Q: The target is a DUF1844 domain-containing protein from Rhodopirellula bahusiensis.

Target sequence: MEQIEEMGSKITTAFASGKPNDAHGELHEIGHLIECLPELAKKADLSSEQQDTVSEATEALMNAFGELDNTLHGGEEVDVDIVFEKISTQLKTLQPML

Starting antibody Fv, numbered sequentially along each chain: VH: QVQLQESGPGLVKPSETLSLTCTVSGGSLSRSLQSWGWIRQPPGKGLEWIGSINHRGTTNYNPSLKSRVTISVDTSKNQFSLKMNSMTAADTAVYYCARALKLYVLIATLIYTLALDYWGQGTLVTVSS VL: QSALTQPPSVSGAPGQRVAISCTGSSALVGALFVVHWYQQLPRTAPKLLIYGNNQRFSGVPDRFSGSQSGTSASLVITGLQPEDEADYFCQSFDLSLNAIVFGTGTKVTVL

A: The structures are computed, and every change in binding is a prediction rather than a measurement.

Q: What does heavy-chain R31Y, in CDR-H1, do?

A: It is predicted to strengthen binding. The arginine only grazes target G18, whereas tyrosine hydrogen-bonds to the backbone of target F15 and rests against F15, A16 and V80. A ring with a hydroxyl seems to suit this nonpolar patch, enough to outweigh the loss of a hydrogen bond between heavy-chain H55 and target D79. This design becomes the parent.

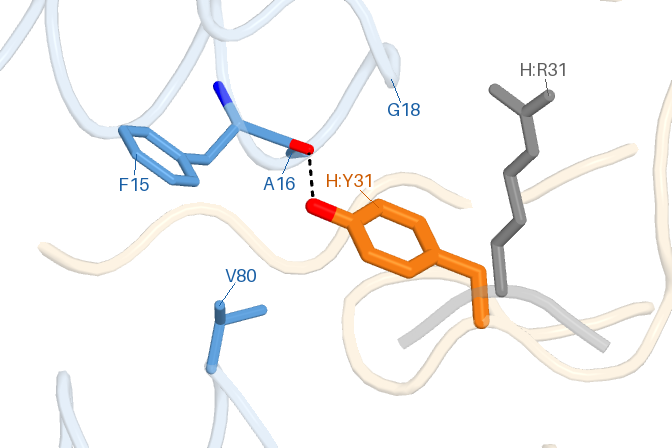
Heavy-chain R31Y, with the old side chain in gray, the new one in orange and target F15, A16, G18 and V80 in blue. Here and below, any dashes link polar atoms that lie close in one sampled model; the description keeps to bonds found in a majority of the models.

Q: How does heavy-chain Y104K, in CDR-H3, compare?

A: It scores below the parent and is dropped. The tyrosine lies against target T12, D81, F84 and E85, hydrogen-bonding to D81's side chain and backbone and, through its own backbone, to T12. Lysine keeps only a contact with T12, despite the acidic residues nearby. Heavy-chain L106 and I107 pick up contacts with target E5, but these apparently cannot make up for the ring.

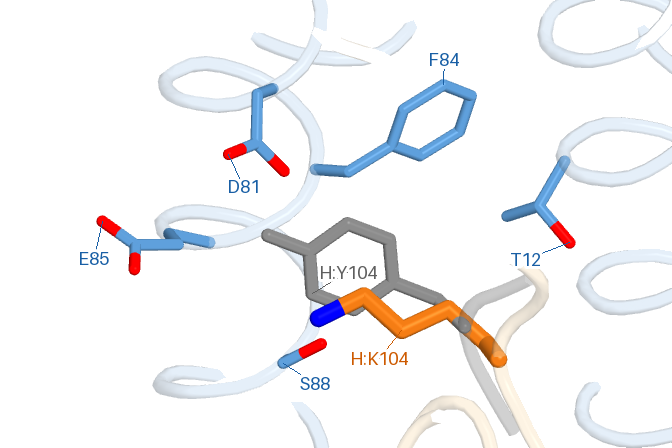
Heavy-chain Y104K beside target T12, D81, F84 and E85.

Q: And the same lysine within heavy-chain Y104K/T109P?

A: That design underperforms by a wide margin in silico. No reliable binding arrangement emerges, so there are no new contacts to read. T109 only brushes target K92 in the parent. Lysine alone is already unfavorable, and proline may compound the problem by restricting the altered loop.

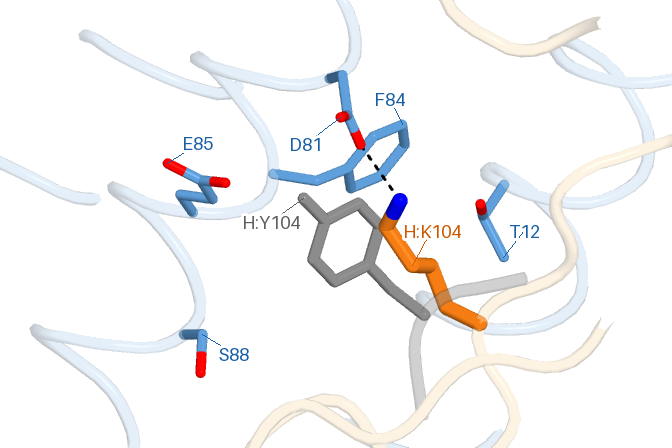
Heavy-chain Y104K from this pair, with target T12, D81, F84 and E85.

Q: What about heavy-chain Y104I/L110A?

A: It is expected to be a much weaker binder, and its placement on the target is uncertain. Isoleucine is hydrophobic, but has neither a flat ring for target F84 nor a hydroxyl for D81. L110 has no consistent target contact in the parent, so suspicion falls mainly on position 104.

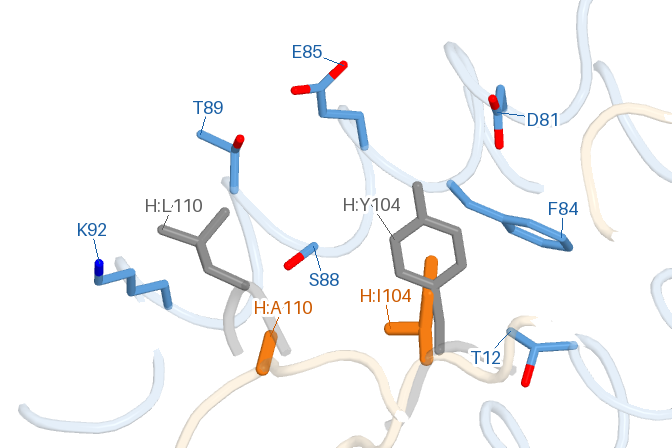
Heavy-chain Y104I/L110A near target D81, F84, S88 and K92.

Q: How does heavy-chain Y104P/L106G fare?

A: It scores far below the parent, with no dependable model of the complex. Besides losing the tyrosine, it removes a leucine that lies along target G8, T12, I87 and L91. Proline and glycine also change which shapes the backbone can adopt, so lost packing and a distorted loop could both contribute.

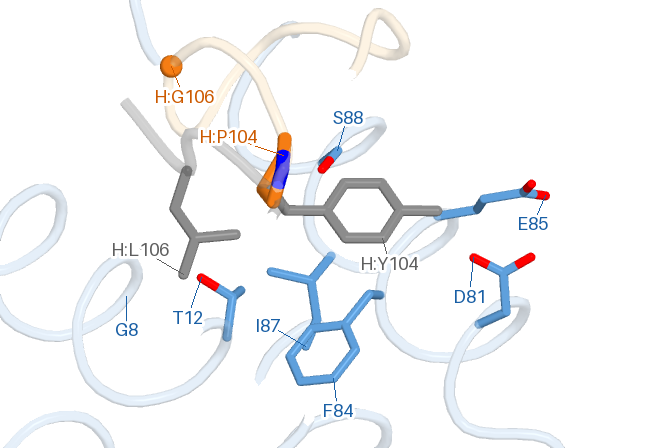
Heavy-chain Y104P/L106G among target G8, T12, D81, F84 and I87.

Q: What happens with heavy-chain L103F/T109E, both in CDR-H3?

A: The pair is predicted to weaken binding, and the parent stays. Phenylalanine keeps the leucine's contact with target T13 and adds A16. Glutamate sits more closely against target K92 than threonine does, though without a salt bridge. These added contacts do not explain the decline.

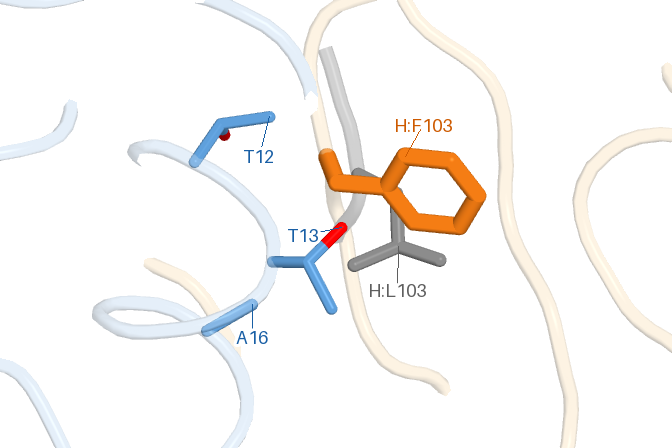
Heavy-chain L103F from this pair, with target T12, T13 and A16.

Q: What about heavy-chain Q34W/L101I, in CDR-H1 and CDR-H3?

A: This design outperforms the parent in silico and replaces it. Tryptophan preserves the glutamine's hydrogen bond to the backbone of target A16. Isoleucine still touches A16 but gives up target S17, while heavy-chain Y31 loses A16 and I107 loses target E5. The contacts offer no clear reason for the gain. A more rigid hydrogen-bond donor might help, but neither substitution can be credited separately.

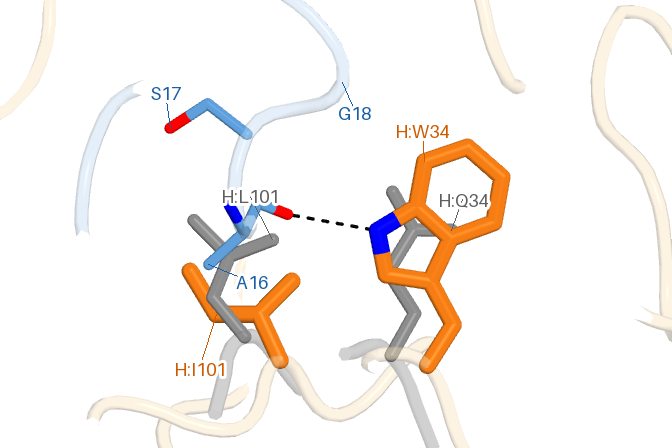
Heavy-chain Q34W/L101I beside target A16, S17 and G18.

Q: Where does heavy-chain L33V/I101F land?

A: Far below the parent in silico, with no settled position on the target. In the parent, L33 of CDR-H1 nestles among target F15, A16, V80, D81 and F84. Valine may be too short for that site, or phenylalanine too bulky beside A16; this pair cannot distinguish the two.

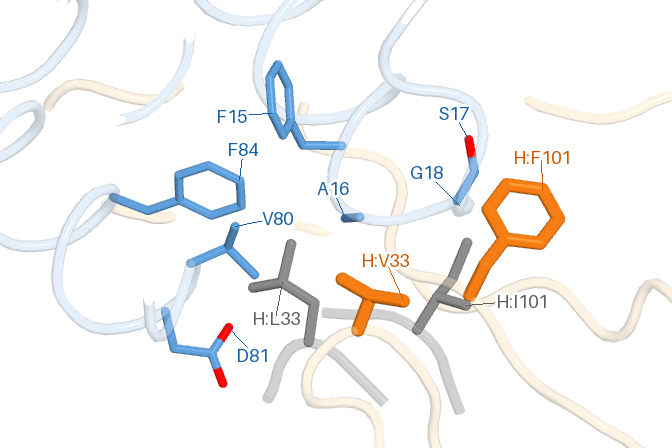
Heavy-chain L33V/I101F with target F15, A16, V80, D81 and F84.

Q: What does heavy-chain I107H, in CDR-H3, do?

A: It is expected to make a stronger binder, and it is carried forward. Isoleucine only skims target E5 and Q95, while histidine settles against E5. A polar ring is plausibly a better neighbor for glutamate than a hydrocarbon, although no hydrogen bond or salt bridge appears.

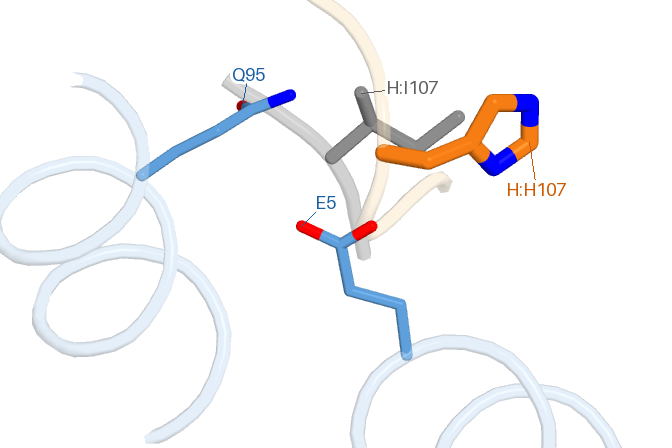
Heavy-chain I107H near target E5 and Q95.

Q: And heavy-chain L103T/Y104E?

A: Binding is predicted to weaken sharply, and the design has no trustworthy fit to the target. L103 makes only glancing contact with target T13 and A16, whereas Y104 hydrogen-bonds to target D81 and lies against F84 and E85. Glutamate would bring a negative charge close to two acidic residues, a likely problem whatever threonine contributes.

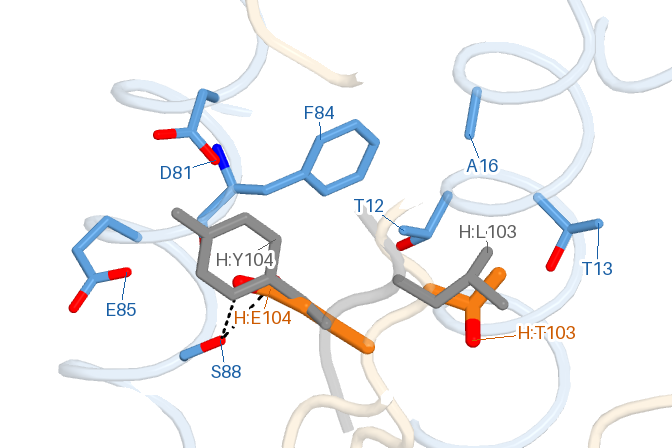
Heavy-chain L103T/Y104E with target T13, A16, D81, F84 and E85.

Q: How does heavy-chain K102Q, in CDR-H3, compare?

A: It scores far below the parent. The lysine lies against target D81 and forms a salt bridge with it; with glutamine, the complex is no longer modelled reliably. Glutamine is polar but uncharged, so this single substitution suggests that the charge pairing matters.

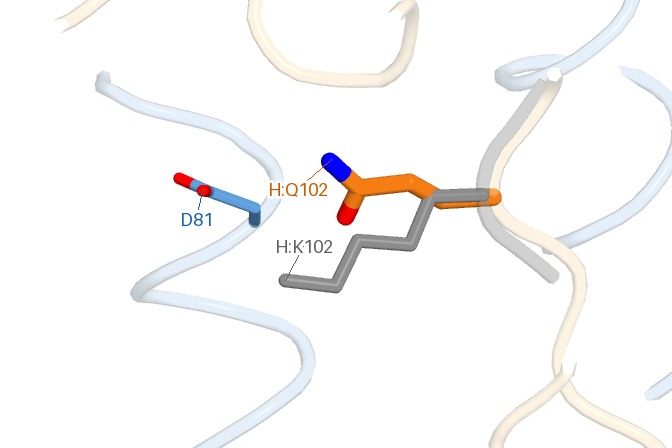
Heavy-chain K102Q beside target D81.

Q: What about heavy-chain I101A/L103F?

A: It scores about level with the parent, which is retained. Alanine still reaches target A16, and phenylalanine makes fuller contact with target T13 and A16 than leucine does. Either both positions tolerate these size changes, or a loss at one offsets a gain at the other.

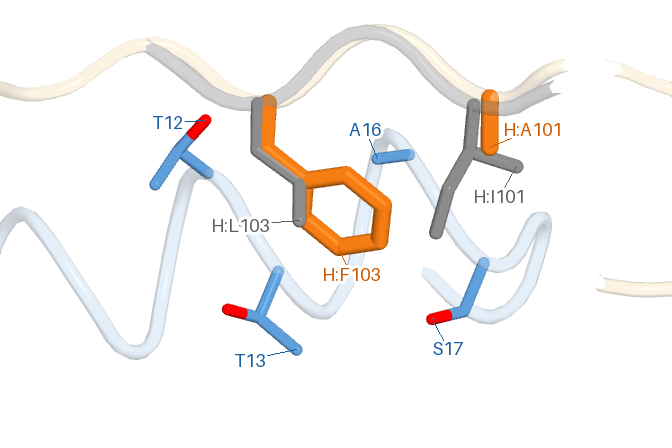
Heavy-chain I101A/L103F with target T12, T13, A16 and S17.

Q: What is the outcome for heavy-chain L103G/D117E?

A: A much weaker binder is expected, with no convincing bound arrangement. The parent's contacts do not account for this, since L103 scarcely meets target T13 and A16, and D117 has no stable contact with the target. Glycine might loosen CDR-H3, or glutamate might disturb its base.

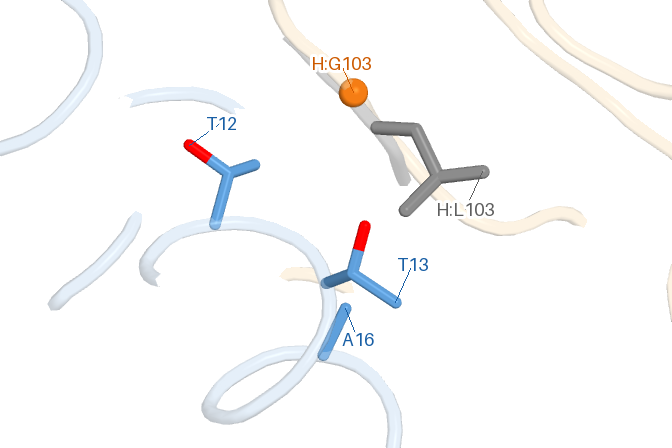
Heavy-chain L103G from this pair, near target T12, T13 and A16.

Q: What does heavy-chain L33V do by itself?

A: It underperforms the parent heavily in silico, again leaving the placement unresolved. Valine is shorter and branches closer to the backbone, so it probably cannot fill leucine's space among target F15, A16, V80, D81 and F84. This substitution could be enough to explain the L33V/I101F result, leaving the effect of I101F unknown.

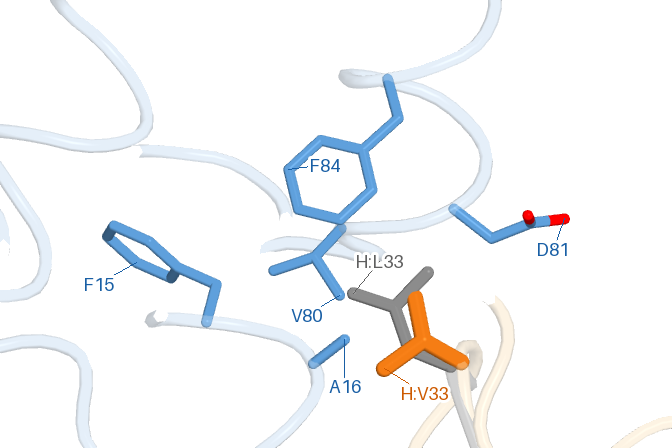
Heavy-chain L33V among target F15, A16, V80, D81 and F84.

Q: And heavy-chain Y104A/L106I?

A: The pair is predicted to weaken binding greatly. Alanine touches target T12 and F84 and makes a backbone hydrogen bond to T12, but the tyrosine's bonds to D81 and contact with E85 disappear. Isoleucine keeps target G8 and L91, trading T12 and S88 for E5 and a backbone hydrogen bond to S9. Heavy-chain A108, T109 and L110 gain contacts, while K102 loses its packing against target D81. The new contacts appear to be a poor exchange for the hold on D81.

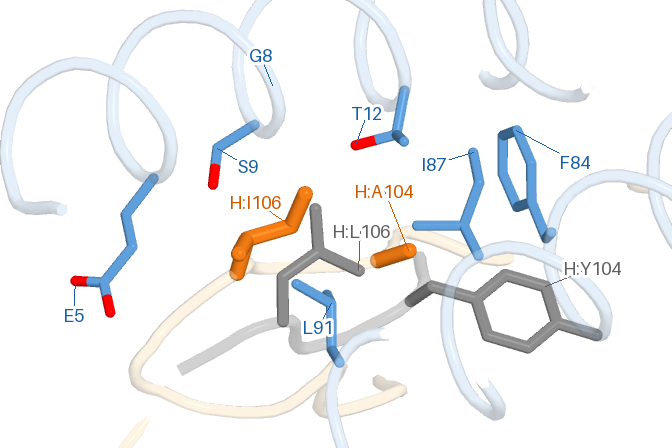
Heavy-chain Y104A/L106I with target E5, G8, S9, T12, F84 and L91.

Q: What happens with heavy-chain A108Q?

A: Predicted binding is essentially unchanged, so the parent stays. Both residues hydrogen-bond to target K92 through their own backbone, which probably explains why the longer side chain makes little difference.

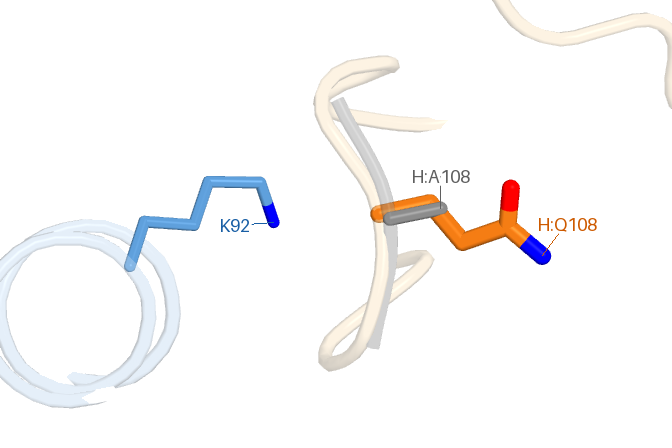
Heavy-chain A108Q beside target K92.

Q: How does heavy-chain A100E/Y104P fare?

A: It scores well below the parent, by a large margin, and yields no credible complex. A100 has no lasting contact with the target, though glutamate there could disturb the loop. Proline again removes the ring and hydroxyl that engage target F84, E85 and D81, which is the likelier cause.

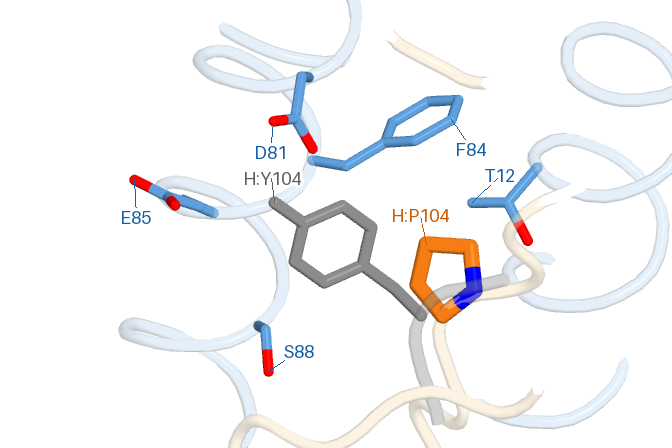
Heavy-chain Y104P from this pair, with target D81, F84 and E85.

Q: What about heavy-chain T109P/I111T?

A: It outperforms the parent in silico and is kept. Before and after, position 109 only brushes target K92, and position 111 brushes S88 and K92, so contacts do not explain the gain. Proline might steady the loop, or threonine might better suit these polar surroundings. T109P also appears in the unfavorable Y104K/T109P design, so proline here is not harmful in every setting.

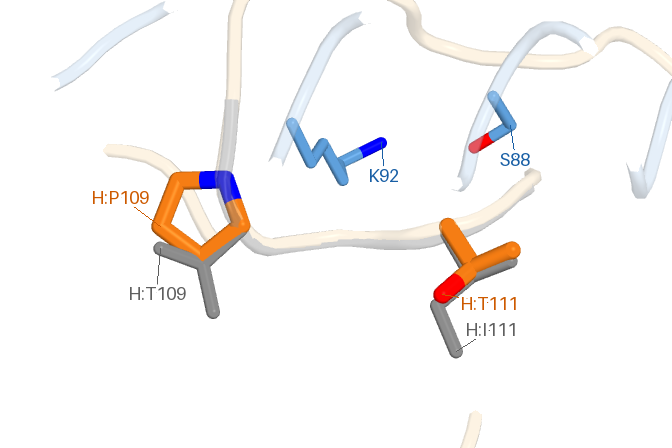
Heavy-chain T109P/I111T near target S88 and K92.

Q: Which design is best overall?

A: The one carrying heavy-chain R31Y/Q34W/L101I/I107H/T109P/I111T, with the light chain unchanged. It is expected to be a much stronger binder than the starting antibody, and its interface is modelled with confidence.

Its sequence: VH: QVQLQESGPGLVKPSETLSLTCTVSGGSLSYSLWSWGWIRQPPGKGLEWIGSINHRGTTNYNPSLKSRVTISVDTSKNQFSLKMNSMTAADTAVYYCARAIKLYVLHAPLTYTLALDYWGQGTLVTVSS VL: QSALTQPPSVSGAPGQRVAISCTGSSALVGALFVVHWYQQLPRTAPKLLIYGNNQRFSGVPDRFSGSQSGTSASLVITGLQPEDEADYFCQSFDLSLNAIVFGTGTKVTVL

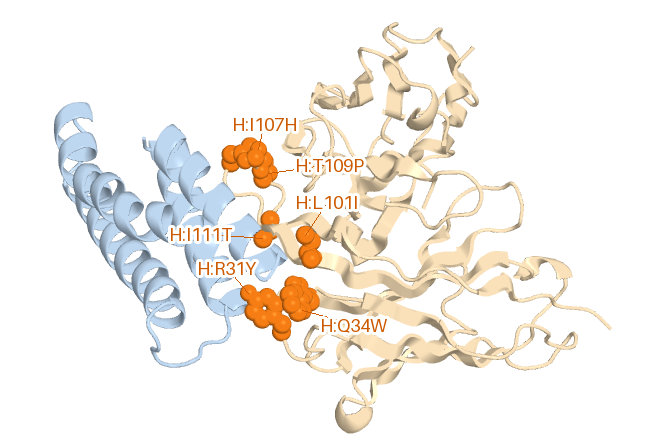
The final complex, with the target in pale blue, the binder in pale orange and side chains that differ from the start as orange spheres.

Q: What does this target want from a binder?

A: The predictions favor nonpolar packing around target F15, A16, V80 and F84, combined with polar partners for D79 and D81. Single substitutions point to three key heavy-chain residues: leucine at 33 to fill the nonpolar site, positively charged lysine at 102 for D81, and tyrosine at 104 to cover F84 while hydrogen-bonding to D81. They also favor tyrosine at 31 against target F15 and histidine at 107 near E5.

Around that core, heavy-chain S32 and R56 engage target D79, W34 donates a hydrogen bond to target A16's backbone, and L106 lies along target G8, S88 and L91. The backbones of heavy-chain V105 and A108 bond to target K92, and light-chain Y51 touches target T13. The heavy-chain pairs W34/I101 and P109/T111 are supported only as pairs.

The predictions argue against shortening heavy-chain L33, neutralizing K102 or replacing Y104, where every design with a substitute scores lower. Glycine at heavy-chain 103 or 106 also looks risky, though each appears only alongside another substitution. Extra contacts at the edges do not reliably help; the favored designs keep the central packing and the hold on target D81.